Engineer: Which surface does this nanobody cover? Its target is a WYL domain-containing protein from Desmospora, possibly just one domain of it.

Target: MIDETLRQAIRQEVPVQMIYLDQKGCITQRWVRVQSISRADILVYCLHKRAYRRFKRERVLAAALEDWSFSRCGMTGSTGMIGVD

Starting binder: QVKLEESGGGSVQTGGSLRLTCAASGRTSSIATMGWFRQAPGKEREFVSGINRNLVILGYADSVKGRFTISRDNAKNTVDLQMNSLKPEDTAIYYCAASRFFIRGGLEFLYKYWGQGTQVTVSS

This is the structural model for those sequences.
Amino acid sequence: MIDETLRQAIRQEVPVQMIYLDQKGCITQRWVRVQSISRADILVYCLHKRAYRRFKRERVLAAALEDWSFSRCGMTGSTGMIGVD
Amino acid sequence: QVKLEESGGGSVQTGGSLRLTCAASGRTSSIATMGWFRQAPGKEREFVSGINRNLVILGYADSVKGRFTISRDNAKNTVDLQMNSLKPEDTAIYYCAASRFFIRGGLEFLYKYWGQGTQVTVSS
């Protein structure tokens, strides 16, 4: 139920850790906020790249909701890098 | 964390049946997928079957299709593997594994929690 996990992430406004098979055949790991789900694609905001990306739904191999309280990374002085409105 | 304990292994003759049970304890609410892997002597560990929290079966290894059935009880936090029509080739250590990911298939590297394994031996 990867698709249901992505829909739940939208409803709950939580990030998703997504395992994706890119066009080169490499398995990649990304932390995203799912913006929308279409028939063939998903539109996400990639948290680490800080950019919107479109991914093929069929290439999403695994997904996990990030069930974590909002927290800040204080190591570099940044605030709200992940999970801020 | 999550602890997994397998049970139900043992020795059986060809054509026999065994039922393996994996009991999860600890922070089980984080587990989306549970599955079974096996490792025969001298071979790499292989995916047997998996089932997610929504009771969707991820699939079966081709060598066990039609003979093995996976099931999951979310109230008991257990996953069972019913193994029928056993063959000597099914002889292996069977491992229960769990992941916080909803997974399309047997992506072994995504299973963070593992049991110690239970031996299944099928004799002629």

Analyst: It covers a largely hydrophobic patch of strands and the helical N-terminus beside it, mostly with CDR3, while CDR2 meets the target's first residue. All structures and binding outcomes here are computed predictions, not laboratory measurements. Numbering is sequential along each chain, with no antibody scheme. Every substitution is made in the best binder so far, the parent.

Engineer: Binder Asn54 in CDR2 grazes target Met1, and Leu107 in CDR3 rests on target Leu61. Would N54Y with L107V be an upgrade?

Analyst: No, a predicted downgrade. No reliable pose emerges. Valine may be too short to cover Leu61, but either substitution could be responsible.

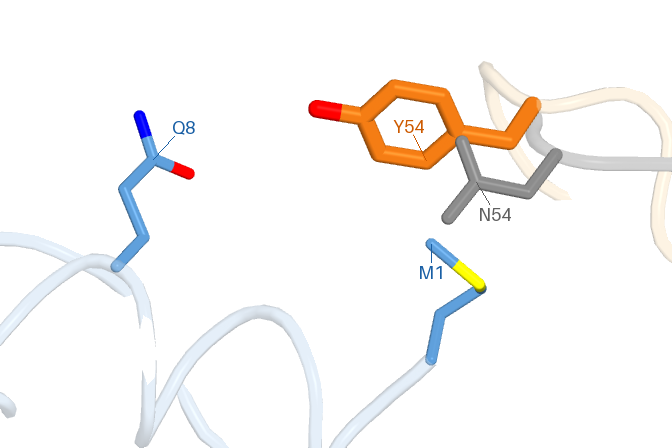
N54Y near target Met1 and Gln8, with the old side chain gray, the new one orange and target residues blue. These views use one predicted model apiece and draw its polar contacts as dashes; the description keeps to bonds found in a majority of the models.

Engineer: Ile103 in CDR3 lies against target Ala62. Is I103F likely to hurt the interaction?

Analyst: Yes, it is predicted to hurt. The binder's placement becomes uncertain; perhaps the ring fits poorly in isoleucine's space.

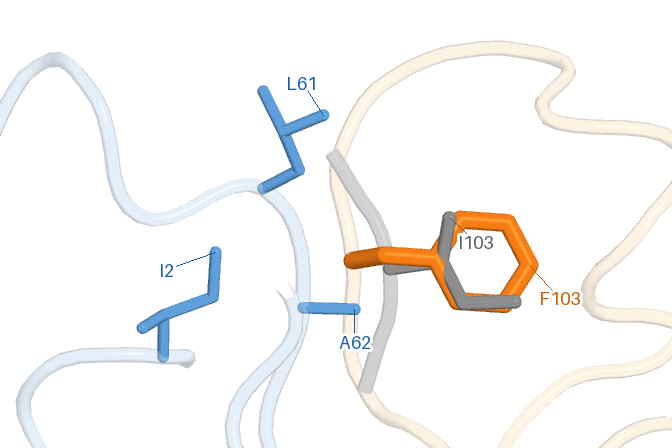
I103F with target Ile2, Leu61 and Ala62.

Engineer: Arg100 in CDR3 hydrogen-bonds to target Gln17 and leans on Ala64. What is the impact of R100G?

Analyst: Predicted binding strength decreases. Glycine only brushes Ala64, and losing both the hydrogen bond and the packing probably explains the drop.

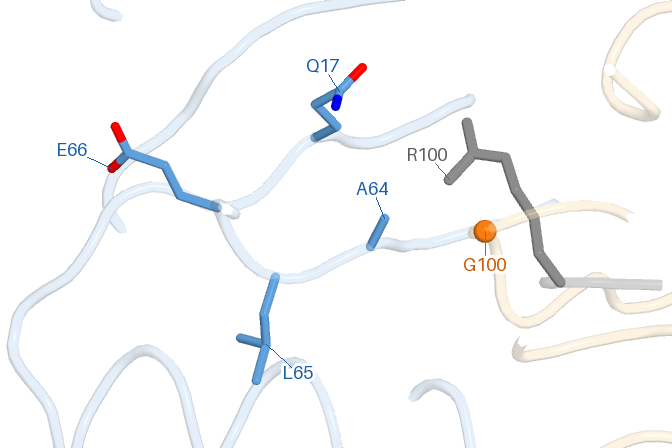
R100G with target Gln17, Ala64, Leu65 and Glu66.

Engineer: Arg104 in CDR3 contacts target Ile2 and Leu61, hydrogen-bonds to the backbone of Arg57 and Val60, and pairs backbones with Leu61. What does R104I do to affinity, together with R100Y at the Gln17 contact?

Analyst: It lowers predicted affinity sharply, leaving no dependable pose. Isoleucine's side chain cannot donate hydrogen bonds, which may matter, but two arginines go at once.

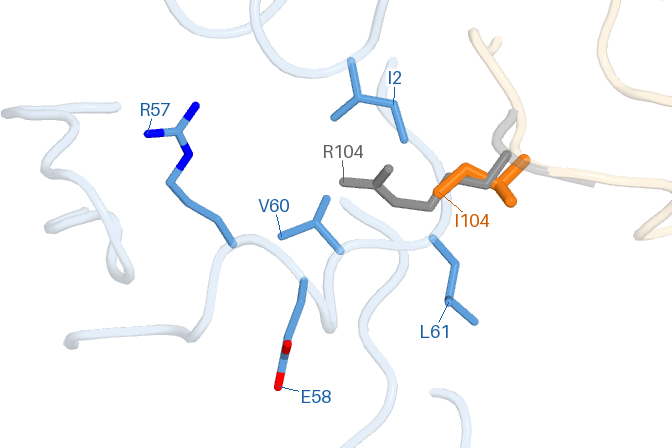
R104I laid onto the parent's pose, with target Ile2, Arg57, Val60 and Leu61.

Engineer: Is the binder improved by R100N, which puts an amide where arginine meets target Gln17 and Ala64?

Analyst: It appears not; modelled binding worsens. Asparagine just skims Ala64, and binder Ile103 loses its contact with target Ala62. Polarity without arginine's reach seems insufficient.

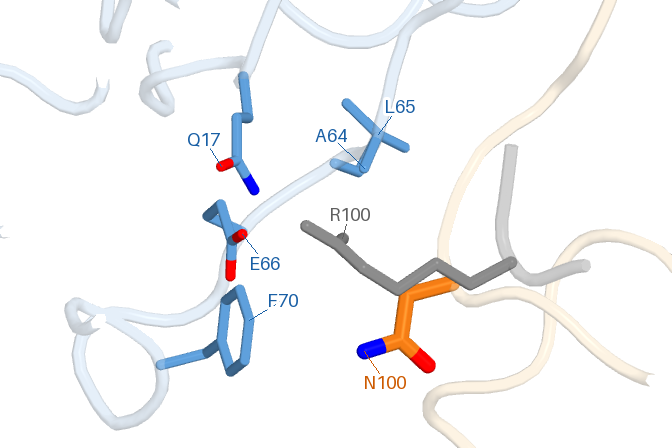
R100N with target Gln17, Ala64, Leu65 and Glu66.

Engineer: Any benefit from R100S with L107S, changing the contacts with target Gln17, Ala64 and Leu61?

Analyst: None. The pair is a large predicted liability, with no trustworthy pose. Two small polar side chains plausibly give up both reach and hydrophobic cover.

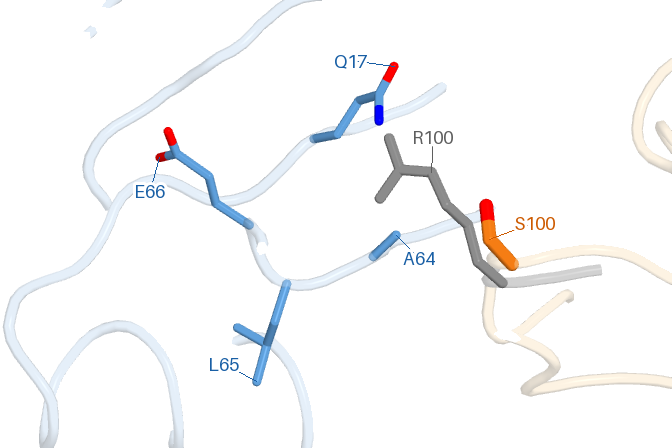
R100S with target Gln17, Ala64, Leu65 and Glu66.

Engineer: Suppose R104K replaces the arginine that lies on target Ile2 and Leu61 and bonds to the Arg57 and Val60 backbone. An upgrade?

Analyst: No, more of a wash in the predictions, so the parent stays. Lysine keeps the packing and the bonds to Val60 and Leu61, and trades the backbone of target Arg57 for that of Glu58. Either long, positive donor seems to serve.

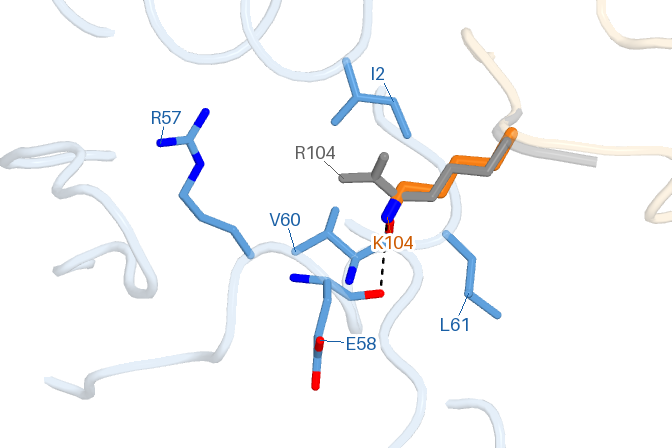
R104K with target Ile2, Arg57, Glu58, Val60 and Leu61.

Engineer: Asn52 in CDR2 hardly reaches target Met1. Is N52M likely to hurt?

Analyst: Yes, binding is expected to suffer. Methionine does settle against Met1, but binder Ile103 leaves target Ala62, and binder Arg104 loses its bond to target Arg57. Those losses may outweigh the gain.

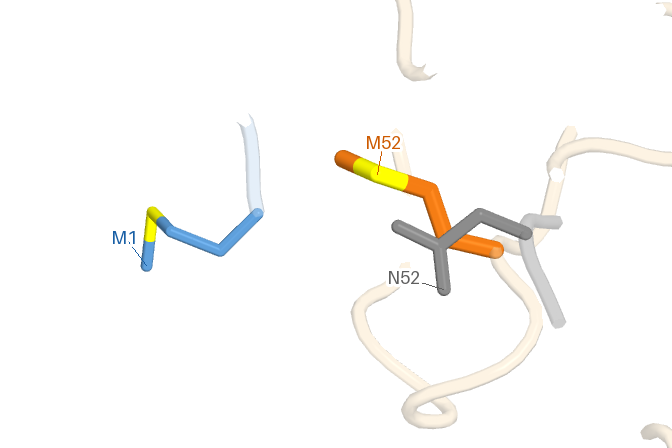
N52M with target Met1.

Engineer: Identify the impact of I103L, at the residue resting on target Ala62.

Analyst: Computed binding strength decreases, and the pose is unresolved. Since leucine and phenylalanine both fall short, isoleucine's branching near the backbone may matter more than hydrophobicity alone.

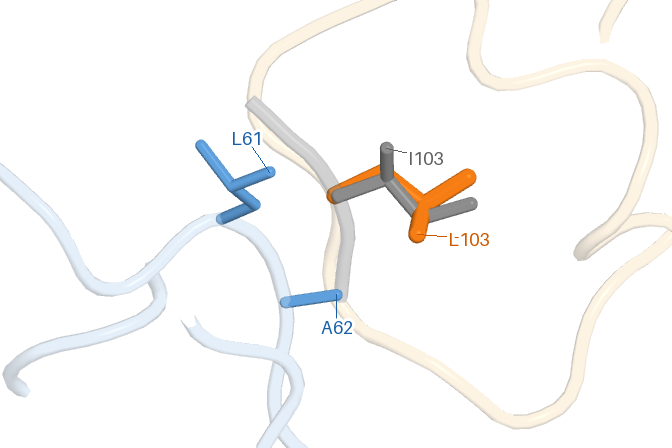
I103L with target Leu61 and Ala62.

Engineer: Phe102 in CDR3 sits on target Thr5 and pairs backbones with Ala63, while binder Asn52 grazes target Met1. What do N52D and F102I do to affinity?

Analyst: They raise predicted affinity, and this becomes the parent. Asp52 hydrogen-bonds to the Met1 backbone. Ile102 keeps the Ala63 bond and now nestles against target Met1 and Ile2. A better hold on the N-terminus is the likely reason, though neither substitution can be credited alone.

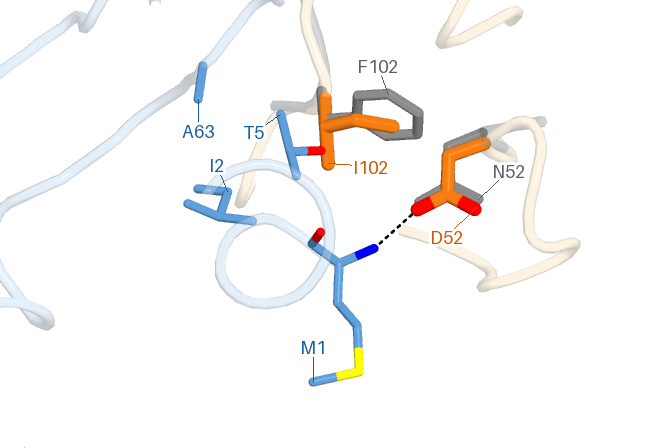
F102I and N52D with target Met1, Ile2, Thr5 and Ala63.

Engineer: Phe101 in CDR3 spans target Gln17, Ile19, Ala62, Ala63 and Ala64. Is the binder improved by F101S?

Analyst: It appears not; predicted binding worsens greatly. There is no convincing pose. The target's small alanines probably leave room for a broad ring, which serine cannot fill.

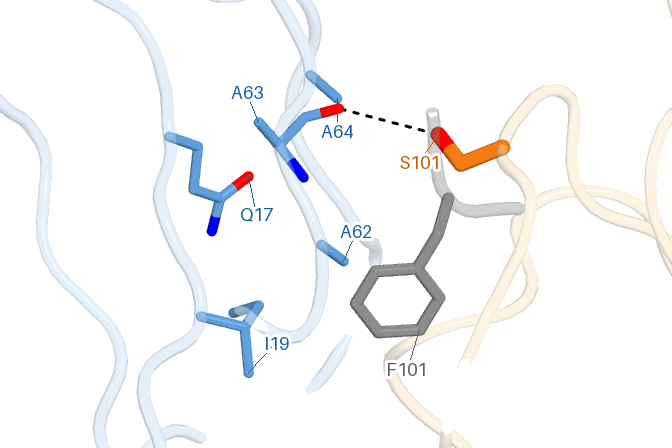
F101S with target Gln17, Ile19 and Ala62 to Ala64.

Engineer: Binder Ile102 touches target Met1 and Ile2 and bonds to the Ala63 backbone. Any benefit from I102T?

Analyst: Yes, a predicted benefit, and it is carried forward. Threonine retains those contacts and adds a hydrogen bond to target Thr5. It branches like isoleucine but bears a hydroxyl, which seems to suit this partly polar spot.

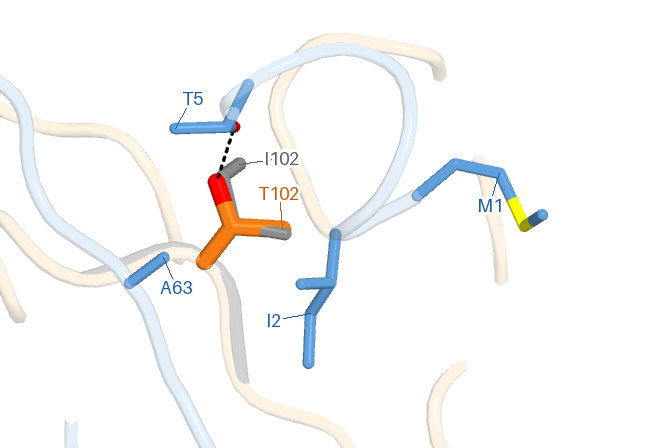
I102T with target Met1, Ile2, Thr5 and Ala63.

Engineer: Suppose F101I and T102S go in, replacing the ring over the target's alanines and the threonine bonded to target Thr5. Would that be an upgrade?

Analyst: No, a large predicted downgrade, without a reliable pose. Given F101S, the missing ring is a likely cause, but the effect of T102S is not isolated.

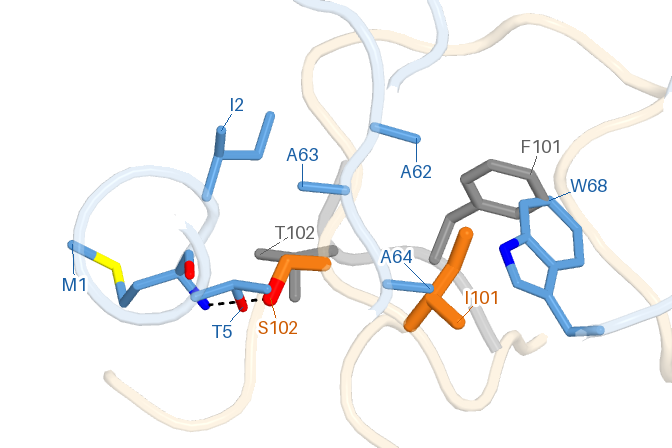
T102S and F101I with target Met1, Ile2, Thr5 and Ala62 to Ala64.

Engineer: Binder Phe101 still covers target Gln17, Ile19 and the alanines. Is F101S likely to hurt now that the parent has Thr102?

Analyst: Yes, it is again predicted to hurt badly, and no clear pose forms. The added bond from Thr102 apparently cannot compensate for the ring.

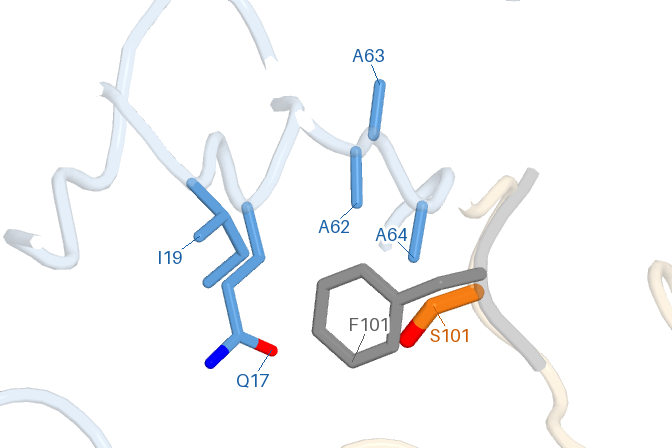
F101S laid onto the parent's pose, with target Gln17, Ile19 and Ala62 to Ala64.

Engineer: Val56 in CDR2 lies against target Met1 in the starting design but only brushes it in this parent. What is the impact of V56T, with F101L over the alanine patch?

Analyst: Predicted binding strength decreases steeply, and the binder cannot be placed with confidence. Even leucine may be a poor stand-in for the flat ring, although V56T could contribute.

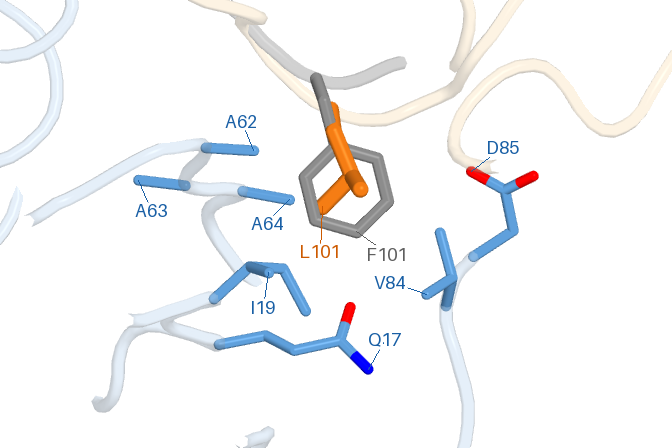
F101L with target Gln17, Ile19 and Ala62 to Ala64.

Engineer: What does V56F alone do to affinity, at that faint contact with target Met1?

Analyst: It raises modelled affinity and joins the parent. Phe56 packs against Met1. The larger side chain probably closes a gap, and aromatic rings generally pair well with methionine.

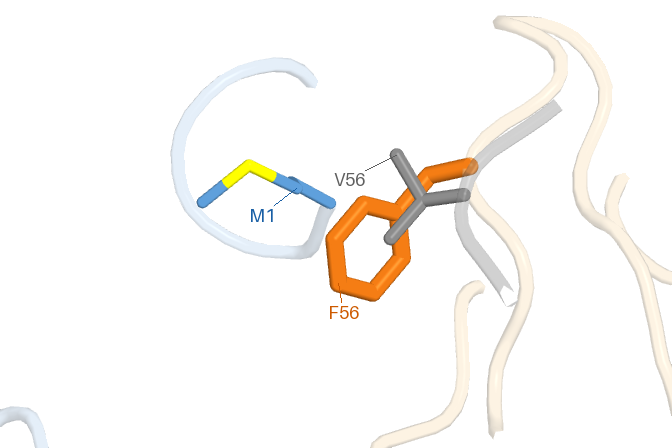
V56F with target Met1.

Engineer: Besides meeting target Gln17 and Ala64, binder Arg100 now bonds to the backbone of target Leu65 and forms a salt bridge with Glu66. Is the binder improved by R100H?

Analyst: It appears not; computed binding worsens. Histidine rests on target Trp68 instead, as does binder Ser30. Binder Phe109 and Leu110 gain target Phe70, while Leu110 loses target Ile19. The new packing apparently does not repay the lost polar network.

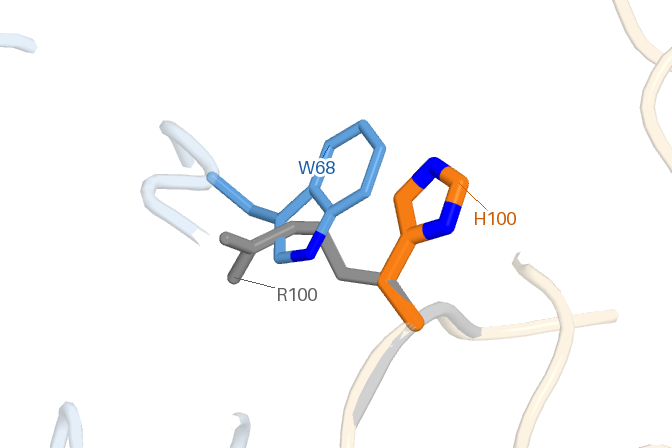
R100H with target Trp68, the parent laid onto the new pose.

Engineer: Binder Asn54 now skims target Glu4. Any benefit from N54D with R100Y, which replaces the arginine bridged to target Glu66?

Analyst: None, a predicted liability. Asp54 bonds to the target's Met1 backbone and contacts Glu4, while Tyr100 lies on target Trp68. Losing arginine's bonds is a likely cost, and placing aspartate beside glutamate may be another.

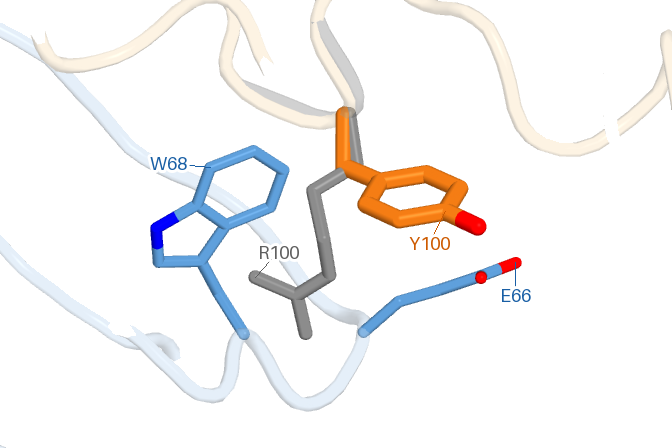
R100Y with target Glu66 and Trp68, the parent laid onto the new pose.

Engineer: Suppose R100A goes in where arginine engages target Gln17, Ala64, Leu65 and Glu66. An upgrade?

Analyst: No, a large predicted downgrade. Alanine makes only glancing contact with target Ala63 and Ala64, and the pose shifts, suggesting that arginine helps position the loop.

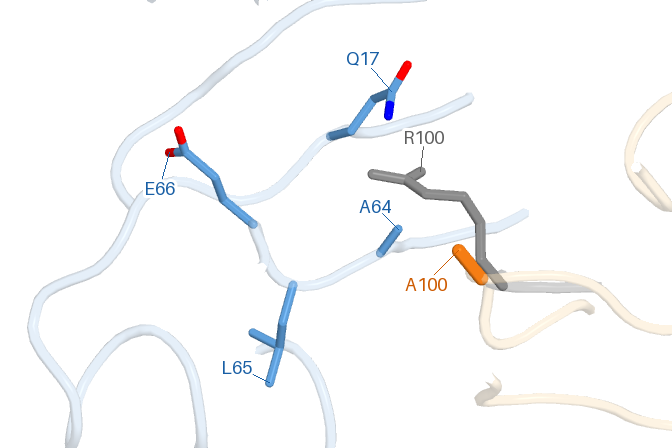
R100A with target Gln17, Ala64, Leu65 and Glu66.

Engineer: Which design is best overall?

Analyst: The one carrying N52D, V56F and F102T, the last reached by way of isoleucine. It is predicted to bind far better than the start, with moderate confidence in the modelled interface.

Final binder: QVKLEESGGGSVQTGGSLRLTCAASGRTSSIATMGWFRQAPGKEREFVSGIDRNLFILGYADSVKGRFTISRDNAKNTVDLQMNSLKPEDTAIYYCAASRFTIRGGLEFLYKYWGQGTQVTVSS

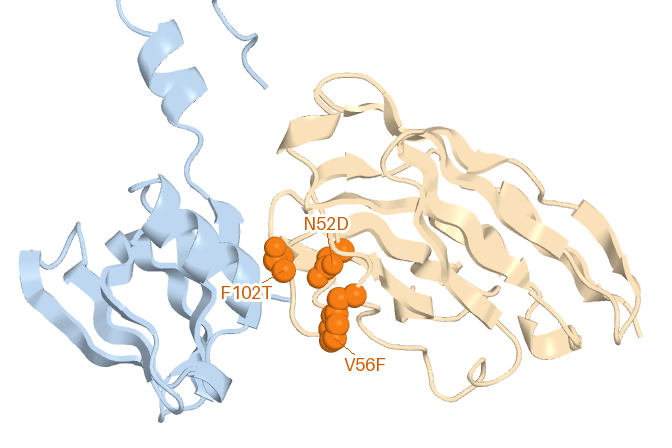
The whole final complex, with the target pale blue, the binder pale orange and side chains that differ from the start as orange spheres.

Engineer: What does this target want from a binder?

Analyst: Over the strands, the predictions favor binder Phe101 on the alanine patch and Arg100 reaching target Gln17, Leu65 and Glu66. Binder position 104 takes arginine or lysine to bond with the target backbone. Binder Leu107, Phe109 and Leu110 add hydrophobic cover on target Leu61, Ile27 and Ile19, though none is varied alone.

At the target's N-terminus, they favor a threonine at binder position 102 that both packs and hydrogen-bonds, and phenylalanine at 56 against target Met1. Binder Asp52 bonds to the backbone there, but its separate worth is unknown.

They disfavor replacing Arg100, trading the Phe101 ring for a small or aliphatic side chain, and gaining one contact at the expense of others. They also prefer isoleucine to leucine or phenylalanine at binder position 103, although the final contacts do not explain why.